# Minibinder substitutions at the surface of VraR

The binder covers a surface of the Roseovarius response regulator VraR made up of an exposed β-strand, the loop that follows it, and nearby helices bearing both charged and hydrophobic side chains. The fifth strand of the 78-residue minibinder pairs with the target strand, while its other strands and its helix reach the surrounding patches. None of these binders has been made or tested, and all structures and binding effects are predictions.

Target sequence: MNNQEEPTLSILVVDDHKLVSEAVANFLSSSSDFNVAVCNSFQGAESFIKENGPMDVVLLDLVMPDMKGMDSIASLIKLNEPGAVVLFSGTANPHDLNAALELGCMGLIPKSLPLKSLESAIRLVSSGEVFVRASQNEPSAKGSTESFTERDLLVLSKIAEGKTNKEIAWMIQVSEVSVKSYVRKICMILGATNRASAAVRAKQLGII

Starting binder, the initial lead: SPELIEFDGVPVEVLDEKKKVDLAFDLEGNEVVFEFEKGTDIFDLWVSPKNDTLEVKRQIRRIFNLAKEHFLENYGNQ

A model of the two together, with the target as the first chain:
């Protein structure tokens, strides 16, 4: 890599289910700005980080034989500083999730999350934001969160017109925090890292 | 127009849409958003932290639990 290219994000997928971890790693590796490694055990992940340094994002499965609960999570967070540790699971207990967030986890991504949305969640987390998607039941694959509402499309059209969050907030009579929320959701659905690229992608897809 | 609903003494902006409810608030500079899917127990949480003390994290958790209880029961039981 030369100094003129965008930085590559280092991603570590930690999961003892080899088919799952390989599928996720293969998908993420298709992005030219991700450098993806896989570890199939918790001890393997610890050794990898000690040898290679902190990763920008670690996707940590909660259910692995060599983990010892919250102590393992706390240890990995400390080892991977300043990089993010995100729980990657379909079975997280809400009380355990809250405890992990207090320890410094940057969120929870369910294994059922569409892979395009996973990429966007990783980018949000790498920028210092906390992201949680949770359910007591597995989310429906039939787009329980995947379609734009009328308000989403309105916000997206205003982004494409070059309006600021403050201008949009005034136009649709909501707070700036709410507009930022719409922008984050739009970026996640479109797989975009910022509002400018979201607008470009939406035009390319014919959504606006 | 948005509604303001108070959770744990914090005014939260509520945007009620056909399939989802968005809740947004600022707590000591930390921007927080919850999104709940109506009729399900699915939720998303985004936090853009600025002052992430343990006390702030615990208050966000309390607001989250109160909001989840309020909206899951109101929409999940309907």
């Amino acid at each position: 890599m030369n100094n003129q290219e965008e930085p590559t994000l280092s991603i570590l997928v930690v999961d003892d289910h080899k088919l799952v971890s390989e599928a996720v790693a293969n998908f993420l590796s298709s992005s030219s700005d991700f450098n993806v490694a896989v570890c199939n055990s918790f001890q393997g992940a610890e050794s990898f980080i000690k040898e290679n340094g902190p990763m920008d994002v670690v996707l940590l499965d909660l259910v692995m034989p060599d983990m010892k609960g919250m102590d393992s999570i706390a240890s990995l967070i400390k080892l991977n500083e300043p990089g993010a540790v995100v729980l990657f699971s379909g079975t997280a207990n809400p009380h355990d999730l809250n405890a992990a967030l207090e320890l410094g986890c940057m969120g929870l991504i369910p294994k059922s999350l569409p892979l395009k949305s996973l990429e966007s969640a990783i980018r949000l987390v790498s920028s210092g934001e906390v992201f949680v998607r949770a359910s007591q039941n597995e989310p429906s694959a039939k787009g329980s969160t995947e379609s734009f509402t009328e308000r989403d499309l309105l916000v997206l059209s205003k982004i494409a017109e070059g309006k600021t969050n403050k201008e949009i907030a005034w136009m649709i009579q909501v707070s700036e925090v709410s507009v930022k929320s719409y922008v984050r959701k739009i970026c996640m659905i479109l797989g975009a890292t910022n509002r400018a690229s979201a607008a470009v992608r939406a035009k390319q897809l014919g959504i606006i | 127009s948005p509604e303001l609903i108070e959770f744990d003494g914090v005014p939260v902006e509520v945007l009620d849409e056909k399939k989802k409810v968005d809740l947004a608030f600022d707590l000591e500079g930390n921007e927080v958003v919850f999104e709940f899917e109506k009729g399900t127990d699915i939720f998303d949480l985004w936090v853009s932290p600025k002052n992430d003390t343990l006390e702030v994290k615990r208050q966000i958790r309390r607001i989250f639990n109160l909001a989840k209880e309020h909206f899951l029961e109101n929409y999940g039981n309907q």

## Trial 1: E13N

E13N is predicted to impair binding greatly. In the binder's second strand, Glu13 rests against target Val174 and hydrogen-bonds to Ser175 and Ser178. Asparagine is shorter and neutral, so it probably cannot sustain that network, although the variant has no reliable pose to confirm this.

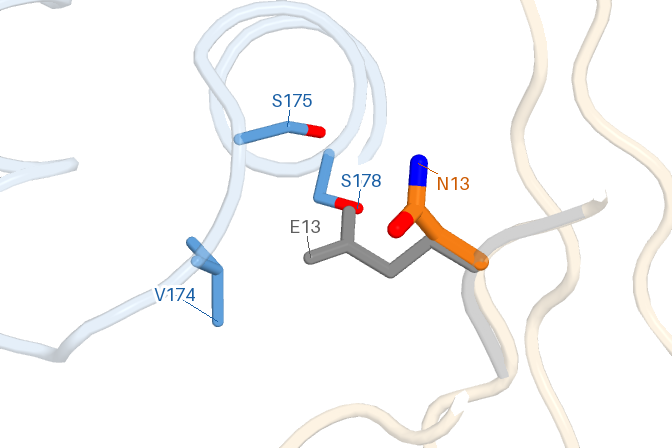
E13N overlaid on the earlier pose, with the old side chain gray, the new one orange, and target Val174, Ser175 and Ser178 blue. Throughout, dashed lines are the polar contacts of just the one model drawn; some don't hold up in repeat predictions, and the text doesn't count them.

## Trial 2: A24F

The calculation strongly disfavors A24F. Ala24, in the binder's third strand, sits against target Val177. The variant's placement is uncertain, but a phenyl ring may be too large for a space that suits a methyl group.

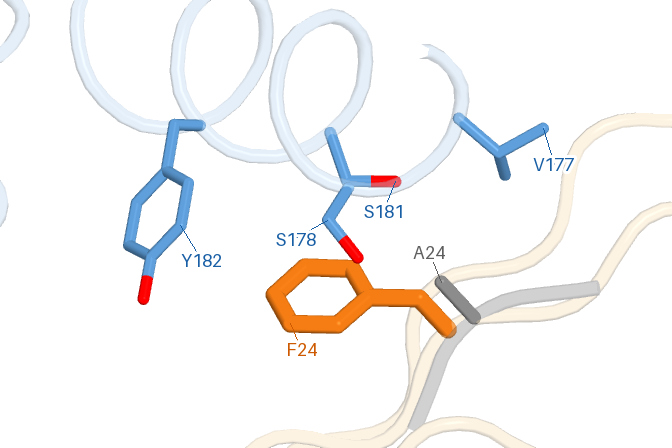
A24F with target Val177, Ser178, Ser181 and Tyr182.

## Trial 3: W46Y and R58H

With W46Y and R58H together, predicted binding is reduced. Trp46, on the binder's pairing strand, contacts target Phe131 and Arg184, while Arg58 in the binder helix only grazes target Glu102. A smaller ring may cover less surface, but the pose is unresolved and the two effects cannot be separated.

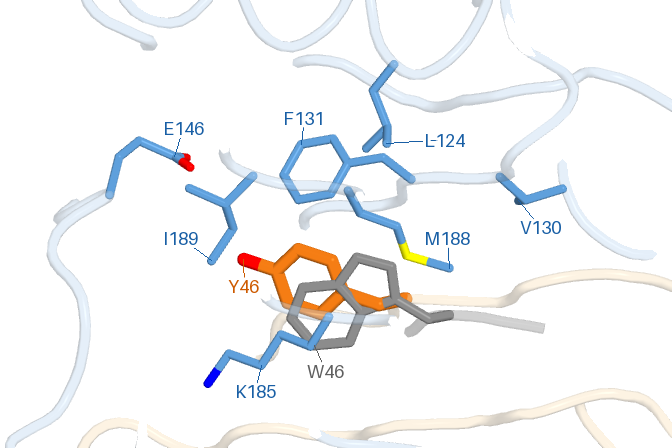
W46Y with target Leu124, Phe131, Lys185 and Met188.

## Trial 4: E37P

Predicted affinity decreases sharply with E37P. Glu37 lies in the binder's fourth strand, against target Ser144. Proline lacks an amide hydrogen and restricts the backbone, so it may distort the strand; no dependable complex emerges.

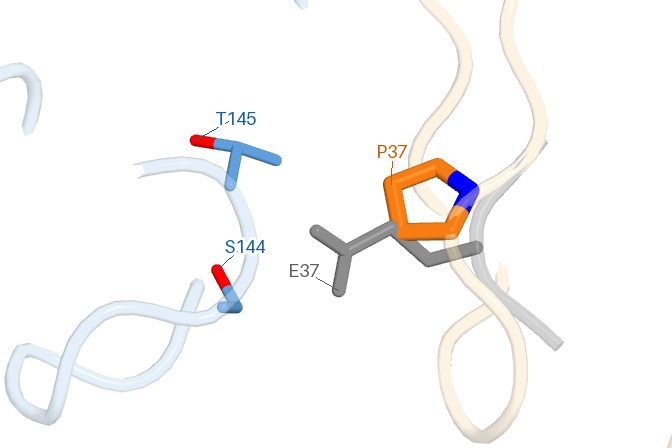
E37P overlaid on the earlier pose beside target Ser144 and Thr145.

## Trial 5: P2E

P2E is inferior to the current lead by the score. Pro2, in the binder's N-terminal loop, makes only marginal contact with target Gln173. That contact does not explain the loss, and the variant cannot be placed reliably.

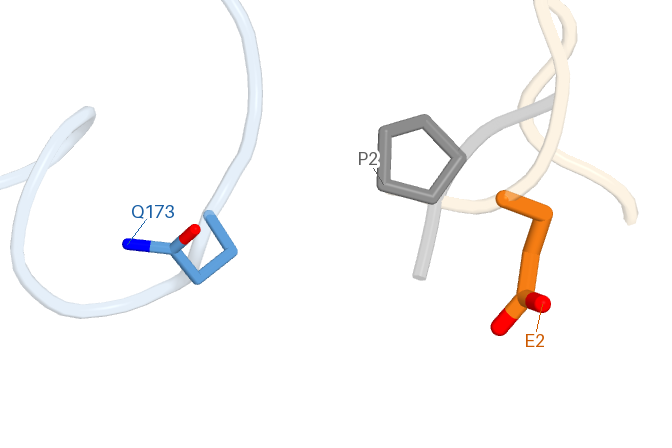
P2E near target Gln173.

## Trial 6: D44I

D44I greatly reduces predicted binding. Asp44, on the binder's pairing strand, forms a salt bridge with target Arg133. Isoleucine suits strands but carries no charge, so the missing bridge is a plausible cause, though the new pose is uncertain.

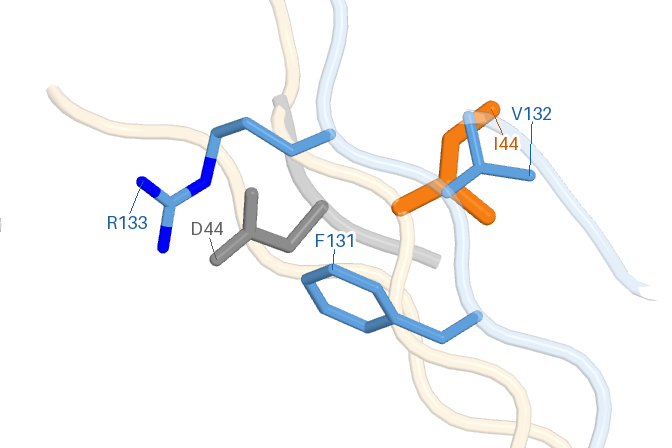
D44I overlaid on the earlier pose with target Phe131, Val132 and Arg133.

## Trial 7: K20H

K20H is disfavored by the calculation. Lys20, in the binder's third strand, lies near the similarly charged target Lys185. A mostly neutral histidine might be expected to ease that repulsion, so the contacts leave this result unexplained, and the variant's binding mode is unclear.

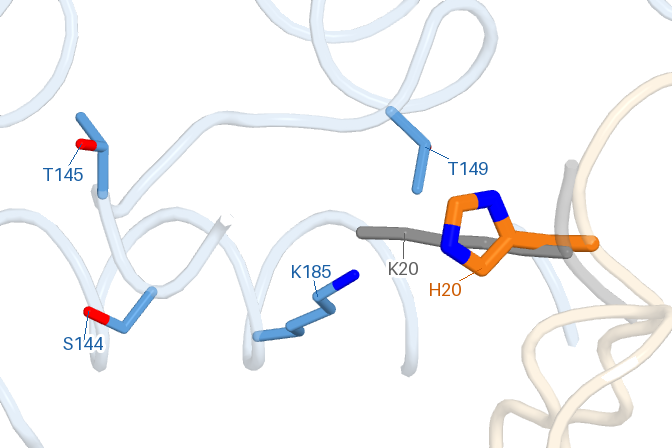
K20H with target Ser144, Thr145, Thr149 and Lys185.

## Trial 8: V32I and D44W

Combining V32I with D44W is predicted to impair binding severely. Val32, in the binder's fourth strand, only brushes target Val177, whereas replacing Asp44 again removes the charge facing target Arg133. Without a trustworthy pose or separate variants, neither substitution can be blamed alone.

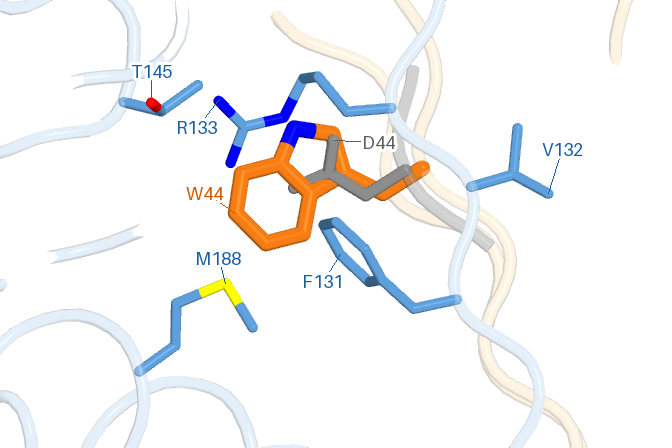
D44W overlaid on the earlier pose with target Phe131, Arg133 and Met188.

## Trial 9: E13K

E13K is far inferior by the score. The binder's Glu13 carboxylate can accept hydrogen bonds from target Ser175, including its backbone, and from Ser178. Lysine's side chain can only donate them, a likely mismatch, although its position here is not established.

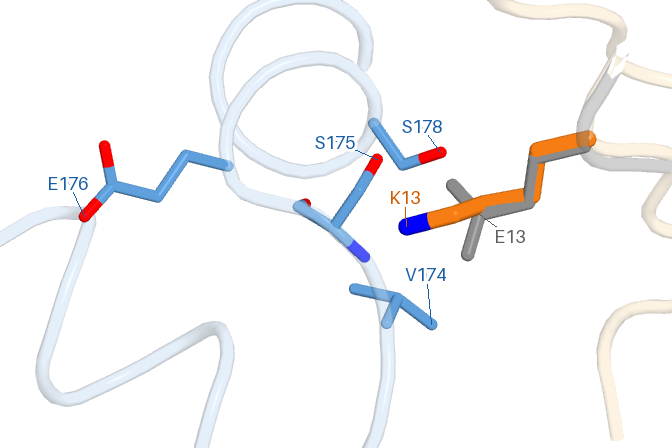
E13K overlaid on the earlier pose with target Val174, Ser175, Glu176 and Ser178.

## Trial 10: D41K and I42M

Predicted affinity decreases steeply when D41K accompanies I42M. Binder loop residue Asp41 hydrogen-bonds to target Ser135 and the backbone of Gln136 and Asn137, and its neighbor Ile42 touches target Pro139. Lysine probably disrupts this polar network, but the complex is poorly defined and methionine may also contribute.

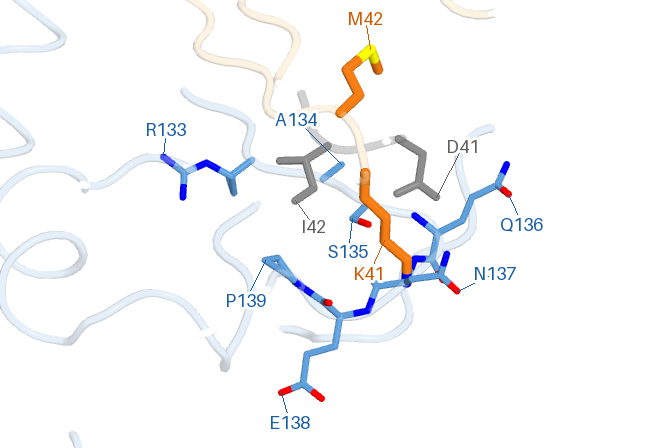
D41K and I42M overlaid on the earlier pose with target Ser135, Gln136, Asn137 and Pro139.

## Trial 11: F43G

F43G is heavily disfavored by the calculation. Binder Phe43 lies against target Ala134 and shares a backbone hydrogen bond with it. Glycine could keep that bond, but its flexibility and lack of a side chain may loosen the pairing. No convincing pose results, and the starting design remains the current lead.

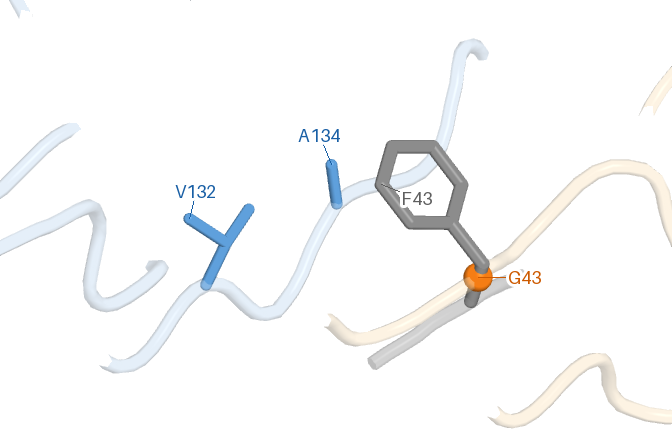
F43G overlaid on the earlier pose with target Val132 and Ala134.

## Trial 12: R61L

R61L is predicted to improve binding greatly. In the binder helix, Arg61 contacts target Asn98 and forms a salt bridge with Glu102; leucine instead nestles against target Leu101 and Glu102. This patch appears to reward nonpolar packing more than that charge pair. Elsewhere, binder Val33 and Trp46 gain contact with target Lys185, while contacts with target Val177 are lost. R61L is carried forward.

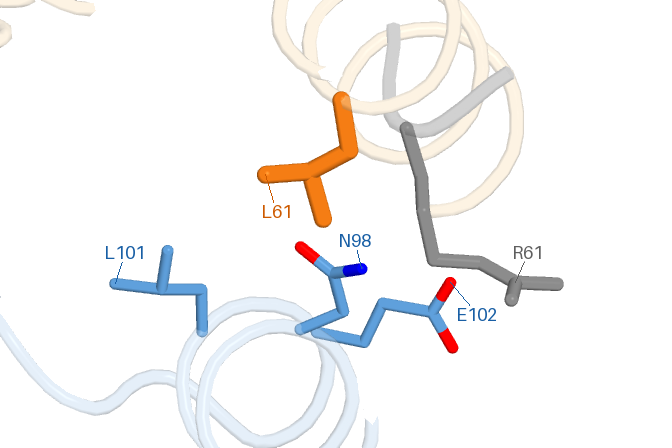
R61L with target Asn98, Leu101 and Glu102.

## Trial 13: W46R

Against the new lead, W46R leaves predicted binding much reduced. Binder Trp46 spans target Phe131, Lys185 and Met188, whereas arginine contacts only Leu124. A flexible, positive side chain is probably a poor replacement for a broad ring on this partly hydrophobic, partly basic surface.

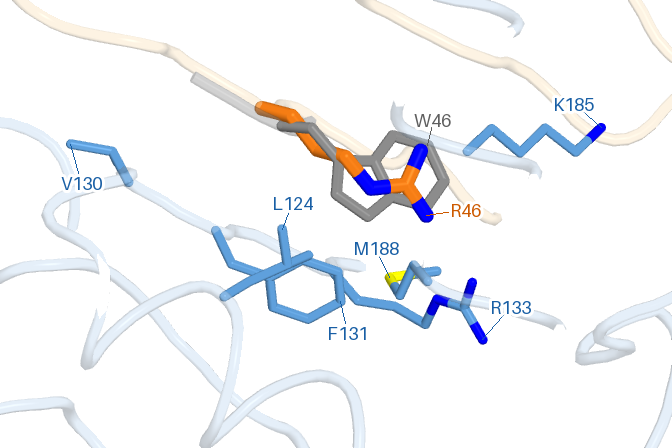
W46R with target Leu124, Phe131, Lys185 and Met188.

## Trial 14: E13Y

Predicted affinity decreases with E13Y. The binder loses its hydrogen bonds from this position to target Ser175 and Ser178, and tyrosine finds no stable contact in exchange. Along with the asparagine and lysine results, this suggests that the site prefers glutamate's reach and charge.

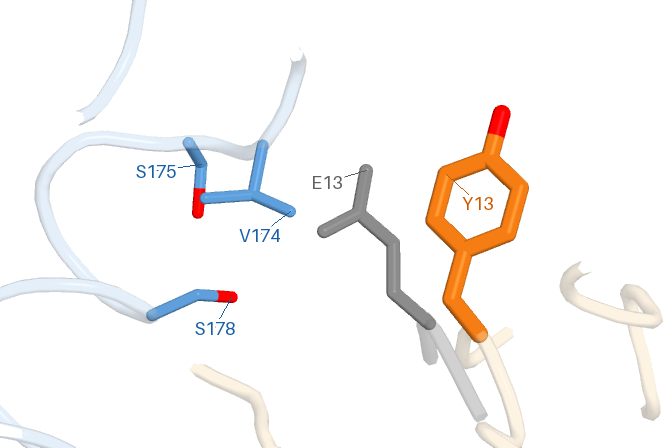
E13Y with target Val174, Ser175 and Ser178.

## Trial 15: L45I

L45I is superior by the score. Either residue, in the binder's pairing strand, contacts target Val132 and hydrogen-bonds to it through the backbone, so the direct contacts do not explain the gain. The preference of β-branched residues for strands may help. Among several shifts elsewhere, binder Phe43 reaches target Leu97. L45I joins R61L in the current lead.

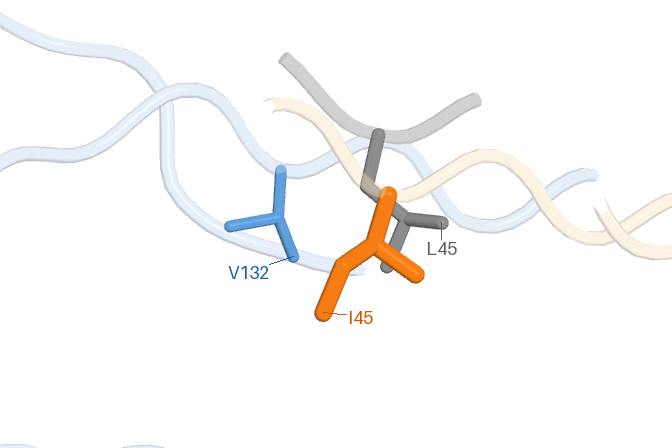
L45I beside target Val132.

## Trial 16: E17N and W46E

The pair E17N and W46E is predicted to impair binding greatly. In a binder loop, Asn17 loses the hydrogen bond that glutamate makes to target Tyr182. Binder Trp46, which in the current lead contacts target Glu129, Ser181 and Arg184, gives way to a glutamate that touches Phe131 but sits near the negative Glu129. Both repulsion and the lost contacts could contribute.

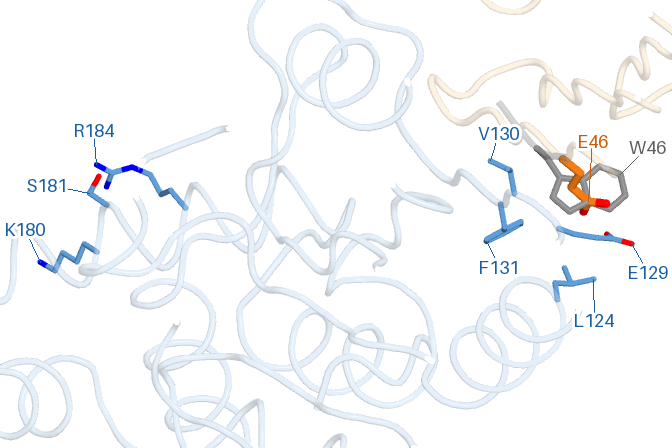
W46E with target Glu129, Phe131, Ser181 and Arg184.

## Trial 17: V47I and K57R

The calculation favors V47I together with K57R. On the binder's pairing strand, Ile47 keeps valine's packing and backbone hydrogen bond with target Val130. In the binder helix, Lys57 scarcely reaches the target, but arginine hydrogen-bonds to the backbone of target Leu101 and Cys105 and lies against Leu101 and Gly104. These bonds are a plausible source of the gain, though neither substitution is tested alone. Both enter the current lead.

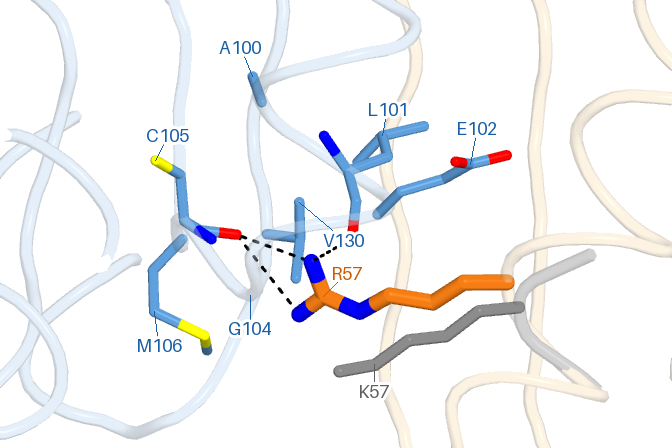
K57R with target Leu101, Glu102, Gly104 and Cys105.

## Trial 18: D44W and K68N

Predicted binding is reduced by D44W with K68N. Binder Trp44 still contacts target Phe131 and Arg133 but cannot form aspartate's salt bridge. Asn68, in the binder helix, gains a hydrogen bond to target Gln136, which lysine hardly touches. The loss fits the other replacements of Asp44, although this pair does not isolate the cause. Neither substitution is kept.

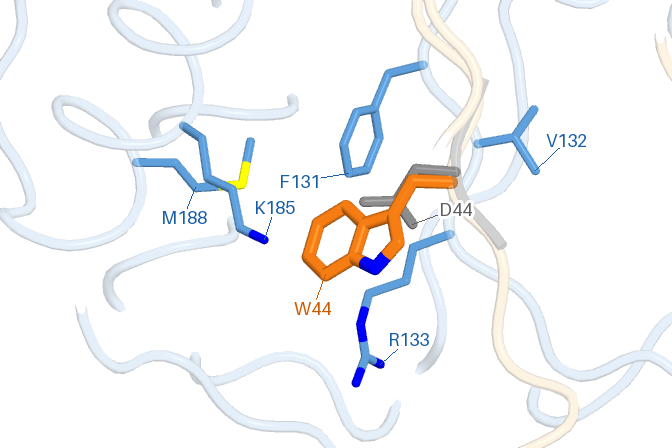
D44W with target Phe131, Arg133, Lys185 and Met188.

## The resulting design and the target's preferences

The best design overall carries L45I, V47I, K57R and R61L. It is far superior to the start by the score, and its interface is predicted with confidence.

Final sequence: SPELIEFDGVPVEVLDEKKKVDLAFDLEGNEVVFEFEKGTDIFDIWISPKNDTLEVRRQILRIFNLAKEHFLENYGNQ

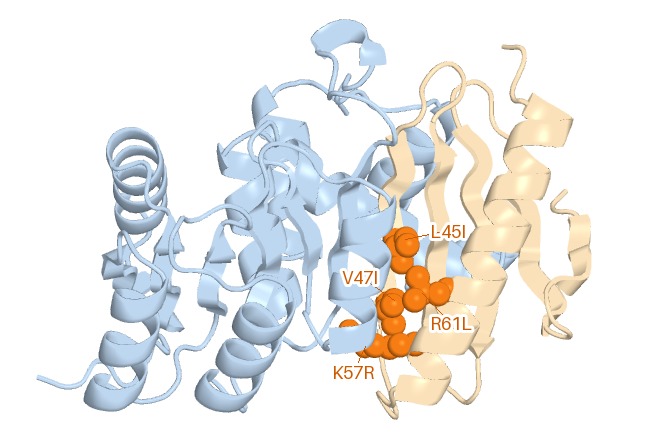
The final complex, with the target pale blue, the binder pale orange, and side chains that differ from the start as orange spheres.

The predictions favor a binder strand whose positions 43, 45 and 47 pair with target Ala134, Val132 and Val130. Phenylalanine suits position 43, β-branched hydrophobic residues suit 45 and 47, and tryptophan at 46 covers the patch around target Phe131 and Met188. On the binder helix, they favor leucine at 61 against target Leu101 and, with less direct evidence, arginine at 57 to reach the target backbone.

Around this core, the favored designs retain acidic binder residues: Glu13 for target Ser175 and Ser178, Asp44 for target Arg133, and probably Asp41 for the target loop from Ser135 to Asn137. The predictions argue against removing these carboxylates, putting either charge at position 46, adding a bulky ring at 24, or introducing proline at 37 or glycine at 43.